Q: A leucine sits next to an aspartate on a helix of the target, a hydrogenase maturation protease from Pseudomonadota, and a 67-residue minibinder is modelled against that surface.

The target's sequence is MPLPPVLVLACGNPSRGDDALGPLLLERLQNWLDGAGLAAGFELIGDFQLQIEHALDLVGRHLVLFIDAGEQTAAPYVFRQARAAGAGAASPSTHALSPEAVLAVLPRIDHEAPPPAFVLCVRGESFALGEGLSAAASSHADAAFELLQFLCRAAERDVWLTRLGAGE

The binder starts as MRRRRRGREEYTVAEAFEAFLELRRRFLAGGEATPEDLEAFVRELREQFPDHRSMKRGYEILRGYLQ

Structure prediction before any mutation:
Amino acid sequence: MPLPPVLVLACGNPSRGDDALGPLLLERLQNWLDGAGLAAGFELIGDFQLQIEHALDLVGRHLVLFIDAGEQTAAPYVFRQARAAGAGAASPSTHALSPEAVLAVLPRIDHEAPPPAFVLCVRGESFALGEGLSAAASSHADAAFELLQFLCRAAERDVWLTRLGAGE
Amino acid sequence: MRRRRRGREEYTVAEAFEAFLELRRRFLAGGEATPEDLEAFVRELREQFPDHRSMKRGYEILRGYLQ
Repeated sequence: MPLPPVLVLACGNPSRGDDALGPLLLERLQNWLDGAGLAAGFELIGDFQLQIEHALDLVGRHLVLFIDAGEQTAAPYVFRQARAAGAGAASPSTHALSPEAVLAVLPRIDHEAPPPAFVLCVRGESFALGEGLSAAASSHADAAFELLQFLCRAAERDVWLTRLGAGE
Repeated sequence: MRRRRRGREEYTVAEAFEAFLELRRRFLAGGEATPEDLEAFVRELREQFPDHRSMKRGYEILRGYLQ
């Protein structure tokens, strides 16, 4: 089968409270895409956090969506565009990699321009080990999921650009 | 992820990815790496990371250069 043109890559640790937002949204999205008959156009990948080798999964895609959770993100979520870090950008710090850092590796893998990439960061309230999803995060996830359904019904760069800033 | 030693040096995923990038660069630069080098590396990737999604994409990319 051909490579699905849209990649959705969600990150989060389900054992750390609202960090479950990414995996939760990915699971809901998979179920909805199947029921809507849209699944063939999408590949859904989950991981605890971004890894540099995820750049290999971006090769050949028409669109990329990164999903994660953030404590400092405006509620309910922020929807923004990600661009490759500029030439000479420092390697990621000792903390988690950013979508921009992963995109910056693509020229070392492929001669084509990086795919259009977007970030959906959902507001989380508590990220403590062993906690379940907070009520606030559940509400934020519902709002983010409405955006996801819209984006996936019309998976085109220009349509996604019209939704930048949507949760703000 | 756990790293297992078998008396030979084994890559972590990050090390394998860096080795992939360097091997690709050397191959495309001409004369610095051979098709046999790519085939050997692909074989090593399959041995060490048989079920790793991203690394499977990596060896498919290298195999594409051999066609």

How do the two meet?

A: That leucine is the target's L56. The binder's first helix lies against it and against target I52, E53, V105, R108 and I109. The third helix also reaches L56, along with target I45, E53, D57 and V59. Every structure and every effect on binding here comes from computation, with nothing measured.

Q: Each design is made from the incumbent, the best so far, and compared with it, and mutations always belong to the binder. What does R53Y do, where the arginine opens the third helix and rests on target I45?

A: The predicted binding is essentially unchanged, so the starting design remains the incumbent. Tyrosine keeps I45 and also touches target D57, which suggests that this contact does not need a positive charge.

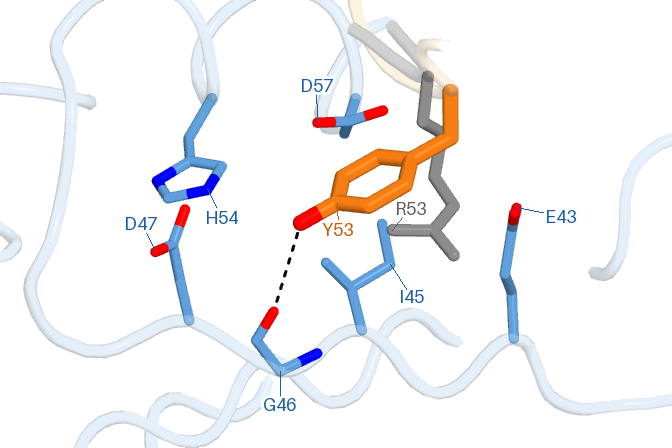
R53Y near target I45 and D57, with the old side chain in gray, the new one in orange and target residues in blue. Dashes in these pictures mark polar contacts in a single prediction; the discussion ignores those that don't recur across predictions.

Q: Binder F17, in the first helix, lies against target I52, E53, L56, V105 and I109. What about F17I?

A: That is a large predicted loss. Isoleucine keeps I52, E53 and L56 but no longer reaches V105 or I109, and neighbouring contacts rearrange. The flat phenyl ring probably spans this mostly hydrophobic patch in a way the shorter, branched side chain cannot.

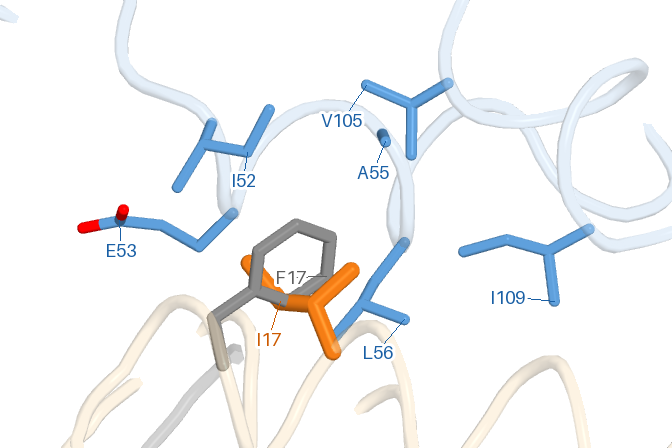
F17I among target I52, E53, L56, V105 and I109.

Q: And F20D with H52Y? F20, in the first helix, covers target L56 and I109, while H52, in a loop, only grazes target E53.

A: This design is much less likely to bind, by the model, and has no reliable placement on the target. Putting a carboxylate against hydrophobic side chains is a plausible cause, though the two mutations cannot be separated.

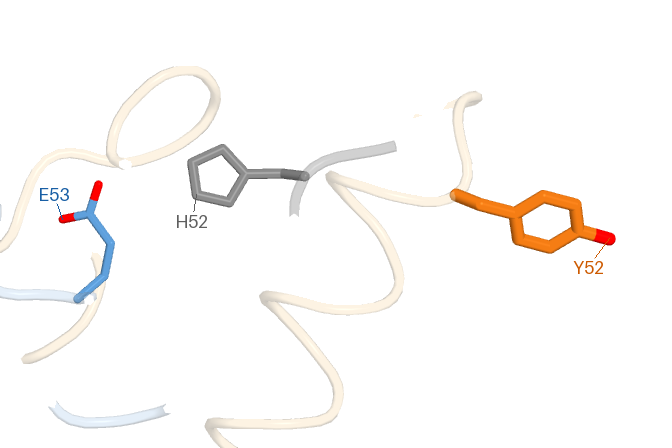
H52Y beside target E53, with the variant overlaid on the earlier design's pose.

Q: S54, in the third helix, touches target E53 and hydrogen-bonds to target D57. How does S54K fare?

A: It is expected to hurt. Lysine touches target E53, H54, L56 and D57 but forms no hydrogen bond to D57. Binder R53 picks up a salt bridge to D57, while binder E18 loses its bridge to target R108. A small hydroxyl seems to suit this spot better than a long charged chain.

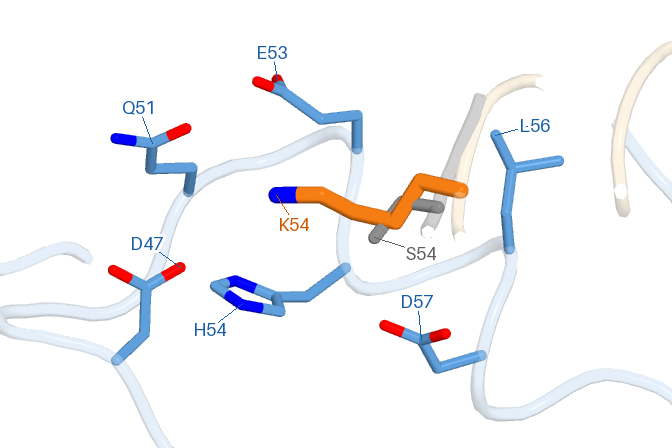
S54K with target E53, H54, L56 and D57.

Q: Suppose that serine changes through S54L, together with L21S in the first helix, where the leucine leans on target R108 and I109?

A: The result is expected to be a far weaker binder, and its position on the target is uncertain. Leucine cannot hydrogen-bond through its side chain, and serine offers little nonpolar surface, so either mutation could be responsible.

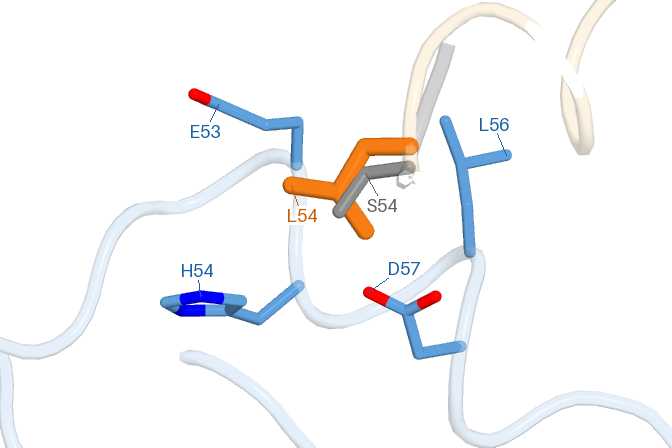
S54L near target E53 and D57, superimposed on the earlier design's pose.

Q: What of E18D with R57F? Binder E18, in the first helix, forms that salt bridge to target R108. Binder R57, in the third, lies on target L56 and hydrogen-bonds to the backbone of target V59.

A: A large loss is predicted, with no dependable structure for the complex. Aspartate keeps the charge but shortens the reach, and phenylalanine cannot replace arginine's hydrogen bond. Their shares of the loss are unknown.

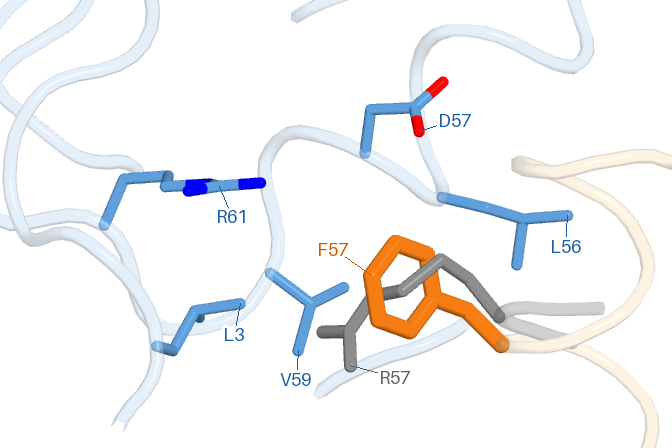
R57F beside target L56, D57, V59 and R61.

Q: How about L21V with R53P, replacing the leucine on target R108 and I109 and the arginine on target I45?

A: The pair is expected to help, and this design becomes the incumbent. V21 keeps only R108, and P53 still rests on I45. Binder M55 now touches target E53, although binder R24 loses a hydrogen bond to the R108 backbone. Proline often suits the start of a helix and may steady this one, but neither mutation is tested alone.

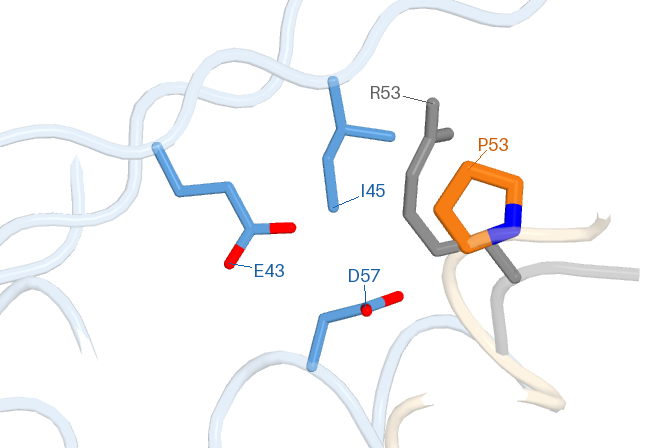
R53P with target E43, I45 and D57.

Q: In this incumbent, F17 covers the same patch, and R57 touches target L3 as well as L56 and the V59 backbone, with the like charge of target R61 nearby. What happens with F17V and R57I?

A: By the model, binding becomes far less likely, and no clear pose emerges. Valine is smaller even than the isoleucine tried at 17, and isoleucine at 57 has no side-chain hydrogen-bond donor. Both may contribute.

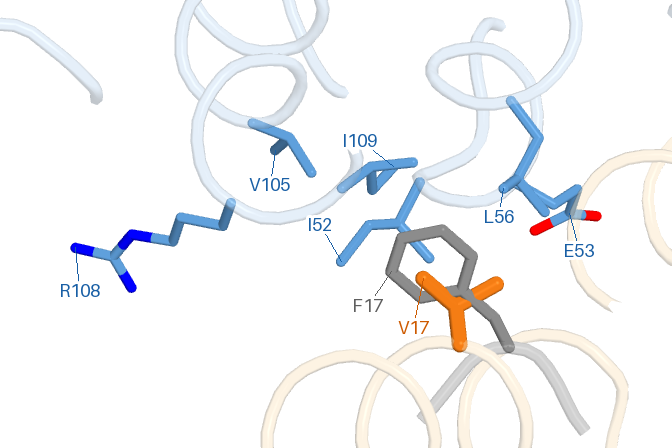
F17V among target I52, L56, V105 and I109.

Q: And F20Y with S54R, changing the ring on target L56 and I109 and the serine bonded to target D57?

A: Together they are expected to hurt badly. Y20 keeps its packing and hydrogen-bonds to the I109 backbone, while R54 gains a salt bridge to D57 and a hydrogen bond to target H54. However, binder M55 loses target E53, and binder R57 loses target L3 and L56. The bulky arginine may displace the third helix, though the tyrosine could share the blame. Added polar contacts do not guarantee a better prediction.

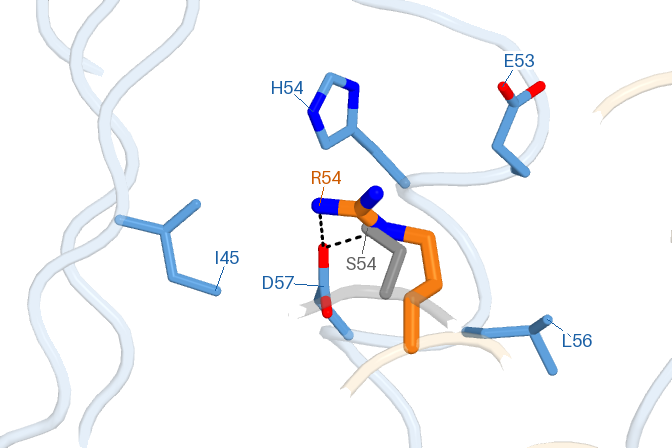
S54R with target E53, H54, L56 and D57.

Q: What if F17Y, on the patch between target I52 and I109, comes with R57F, at the contact with target L56 and V59?

A: This is expected to be a much weaker binder, and the model cannot place it with confidence. The added hydroxyl may fit poorly among nonpolar residues, but R57F also appears in an earlier large loss, so tyrosine's own effect is unresolved.

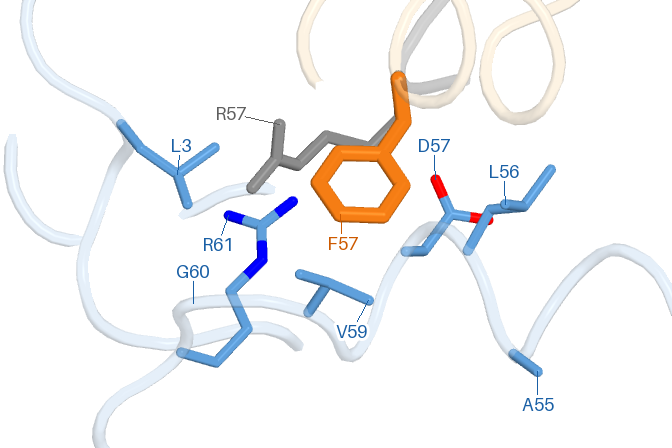
R57F near target L3, L56, V59 and R61, overlaid on the earlier design's pose.

Q: At those same two sites, what do F17R and R57K do?

A: They bring another large predicted loss, again without a trustworthy pose. Arginine at 17 would put a charge into the hydrophobic patch, near target R108. Lysine preserves the charge at 57 but may not reproduce the backbone hydrogen bond.

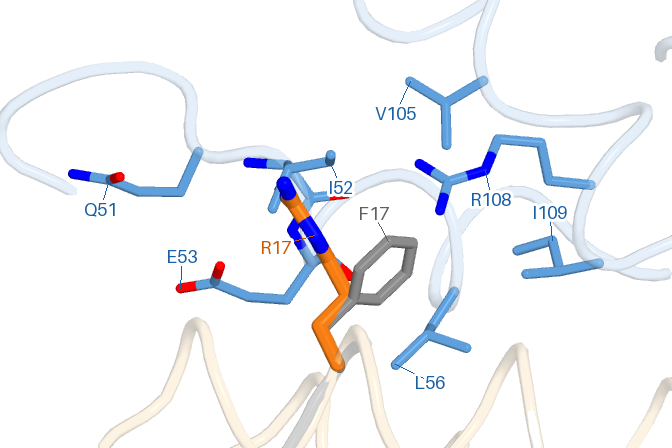
F17R amid target I52, L56, R108 and I109, superimposed on the earlier design's pose.

Q: Consider F17L with E18Q, altering the ring on that patch and the glutamate paired with target R108.

A: The design is less likely to bind, by the model. L17 retains only target I52 and L56, and the neutral Q18 makes no lasting contact with the target. Reduced coverage and the missing salt bridge are both reasonable explanations.

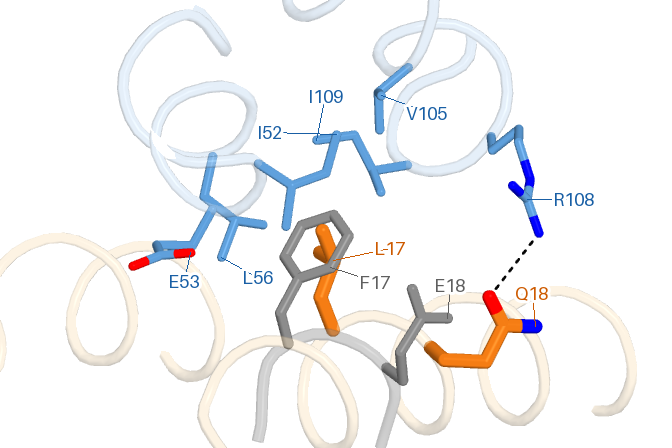
F17L and E18Q with target I52, L56, R108 and I109.

Q: What about H52K alone, at the loop histidine that brushes target E53?

A: It is a predicted gain, and is carried forward in the new incumbent. Lysine forms salt bridges with target D47 and E53 and lies against E53. A long, positively charged side chain probably suits this acidic edge better than a shorter, mostly neutral histidine.

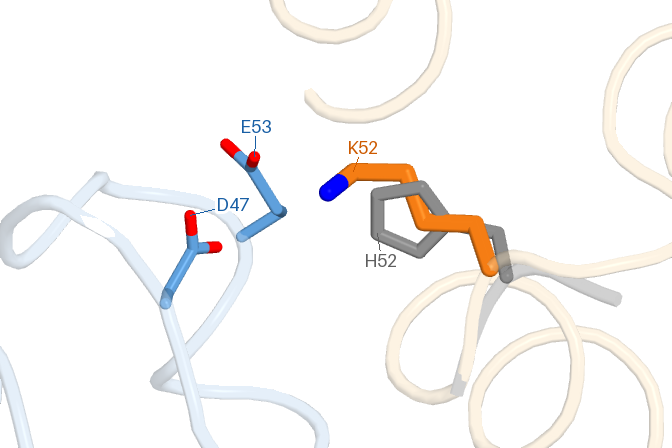
H52K with target D47 and E53.

Q: I61, in the binder's third helix, rests against target V59. What does I61P do?

A: It is expected to hurt greatly, and the complex has no well-defined arrangement. Proline lacks the backbone hydrogen needed within a helix, so it may distort the segment carrying binder S54 and R57 as well as disturb the V59 contact.

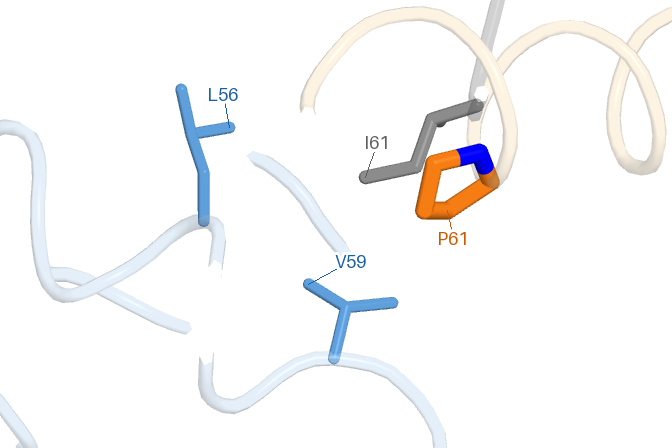
I61P near target L56 and V59.

Q: And V13P with E44F? V13, in the first helix, touches target E53, whereas E44, in the second, has no steady contact with the target.

A: This design is expected to be a stronger binder and takes over as the incumbent. P13 still touches E53, F44 makes no steady target contact either, and binder S54 adds a backbone hydrogen bond to target D57. These contacts do little to explain the gain or assign it to either mutation.

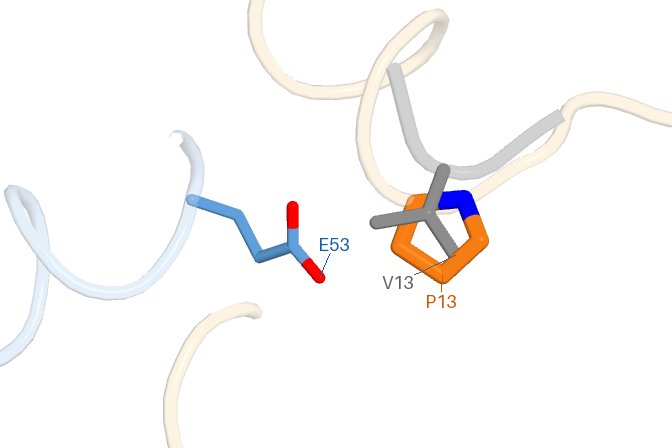
V13P beside target E53.

Q: Now F17 also touches target A55, and S54 holds target D57 through both side chain and backbone. How do F17W and S54N fare?

A: The predicted loss is large, and no convincing pose is found. Tryptophan may be too big for the patch, and asparagine may not match serine's compact hydrogen bonding, but their effects are entangled.

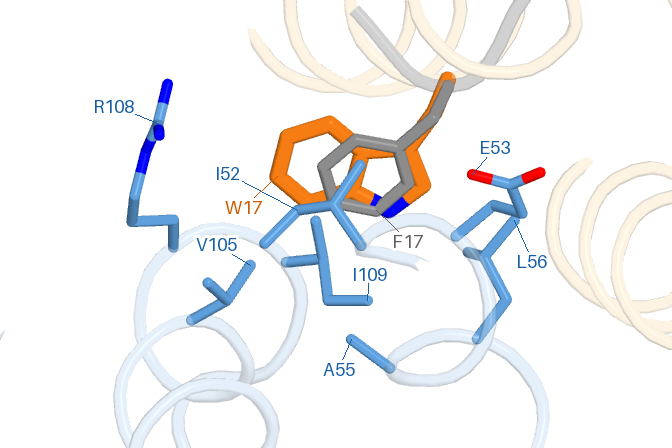
F17W among target I52, A55, L56, V105 and I109.

Q: What of K52S with M55F? In the incumbent, the loop lysine pairs with target D47, and M55, in the third helix, touches target E53.

A: The design is about as likely to bind as before, by the model, so the incumbent stays. S52 loses the salt bridge, while F55 keeps E53 and adds target L56. Binder P13 loses E53, and the backbone bond from binder S54 disappears. The extra hydrophobic contact may offset these losses.

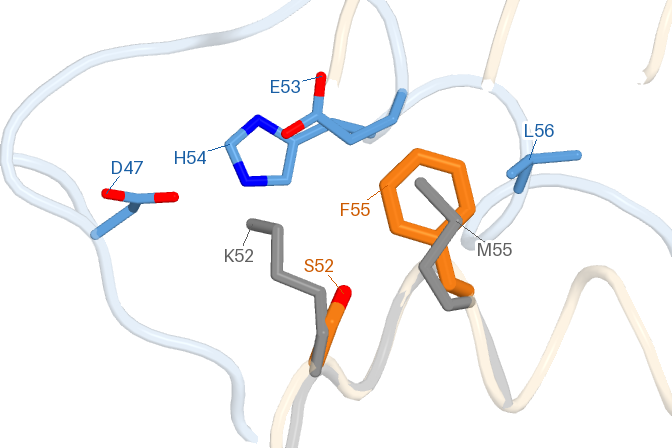
M55F and K52S with target D47, E53, H54 and L56.

Q: R24, in the first helix, lies on target I109 and hydrogen-bonds to its backbone. What happens if R24L accompanies P53A, at the proline on target I45?

A: A much weaker binder is expected, with its placement left in doubt. Leucine cannot supply that hydrogen bond, and alanine gives up proline's rigidity, so either could matter.

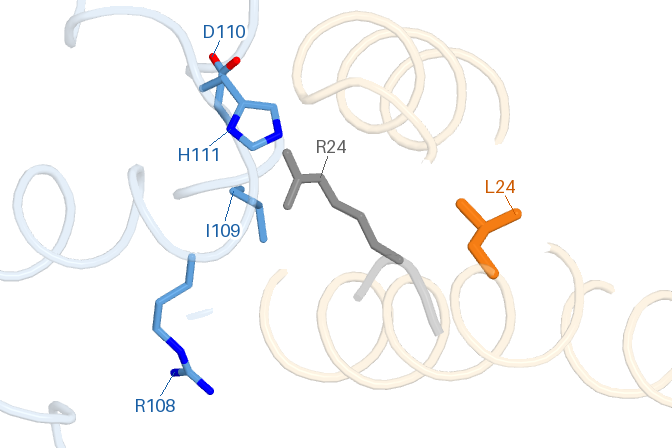
R24L near target R108, I109 and D110, overlaid on the earlier design's pose.

Q: And R24H at that I109 contact, with G58S, where the third-helix glycine hardly touches target L56?

A: Binding is far less likely, by the model, and the pose is again unreliable. Histidine may be too short to reach the I109 backbone, while even a serine could crowd the space glycine leaves. Neither is isolated.

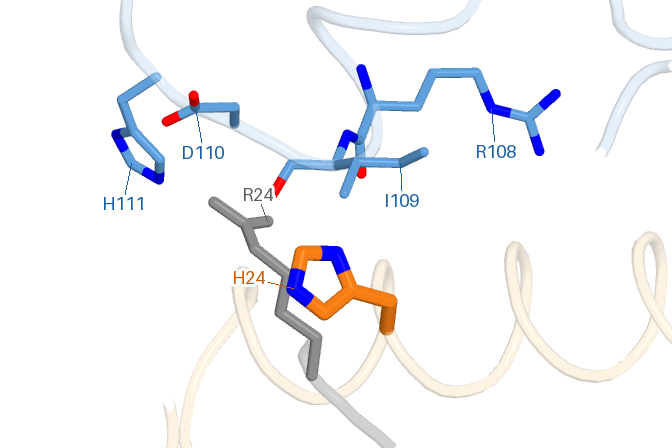
R24H with target R108, I109, D110 and H111.

Q: Which design comes out best overall?

A: The one carrying V13P, L21V, E44F, H52K and R53P. It is expected to be a far stronger binder than the start, and its modelled interface is confident.

Its sequence is MRRRRRGREEYTPAEAFEAFVELRRRFLAGGEATPEDLEAFVRFLREQFPDKPSMKRGYEILRGYLQ

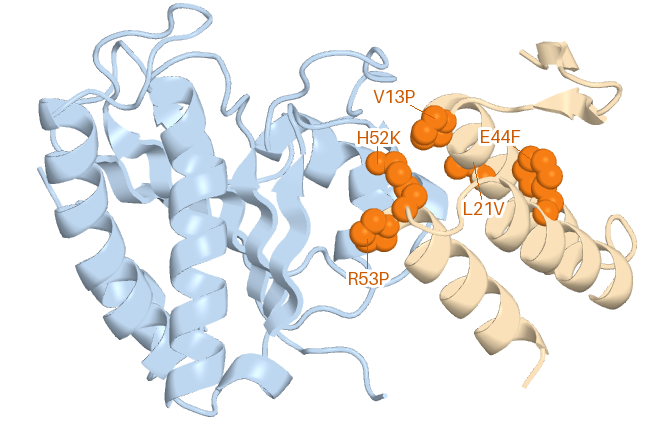
The whole final complex, with the target in pale blue, the binder in pale orange and side chains that differ from the start as orange spheres.

Q: What does this target want from a binder?

A: The predictions favor hydrophobic cover over target I52, L56, V105 and I109, supplied by binder F17 and F20. Every design that replaces F17 is a predicted loss, although only isoleucine is tried alone.

Around that core, they favor a small hydrogen-bonding serine at binder position 54 for target D57, and a lysine at 52 for the acidic edge at target D47 and E53, though a design with S52 and F55 does about as well. They also support keeping binder E18 against target R108, binder R24 and R57 against the target backbone at I109 and V59, and binder I61 on V59. The evidence for E18, F20, R24 and R57 comes only from paired mutations.

Proline is accommodated at binder positions 13 and 53. The predictions argue against it at 61, within the third helix, and against bulk at 54, charge in the hydrophobic patch, and loss of the arginines that reach the target's backbone.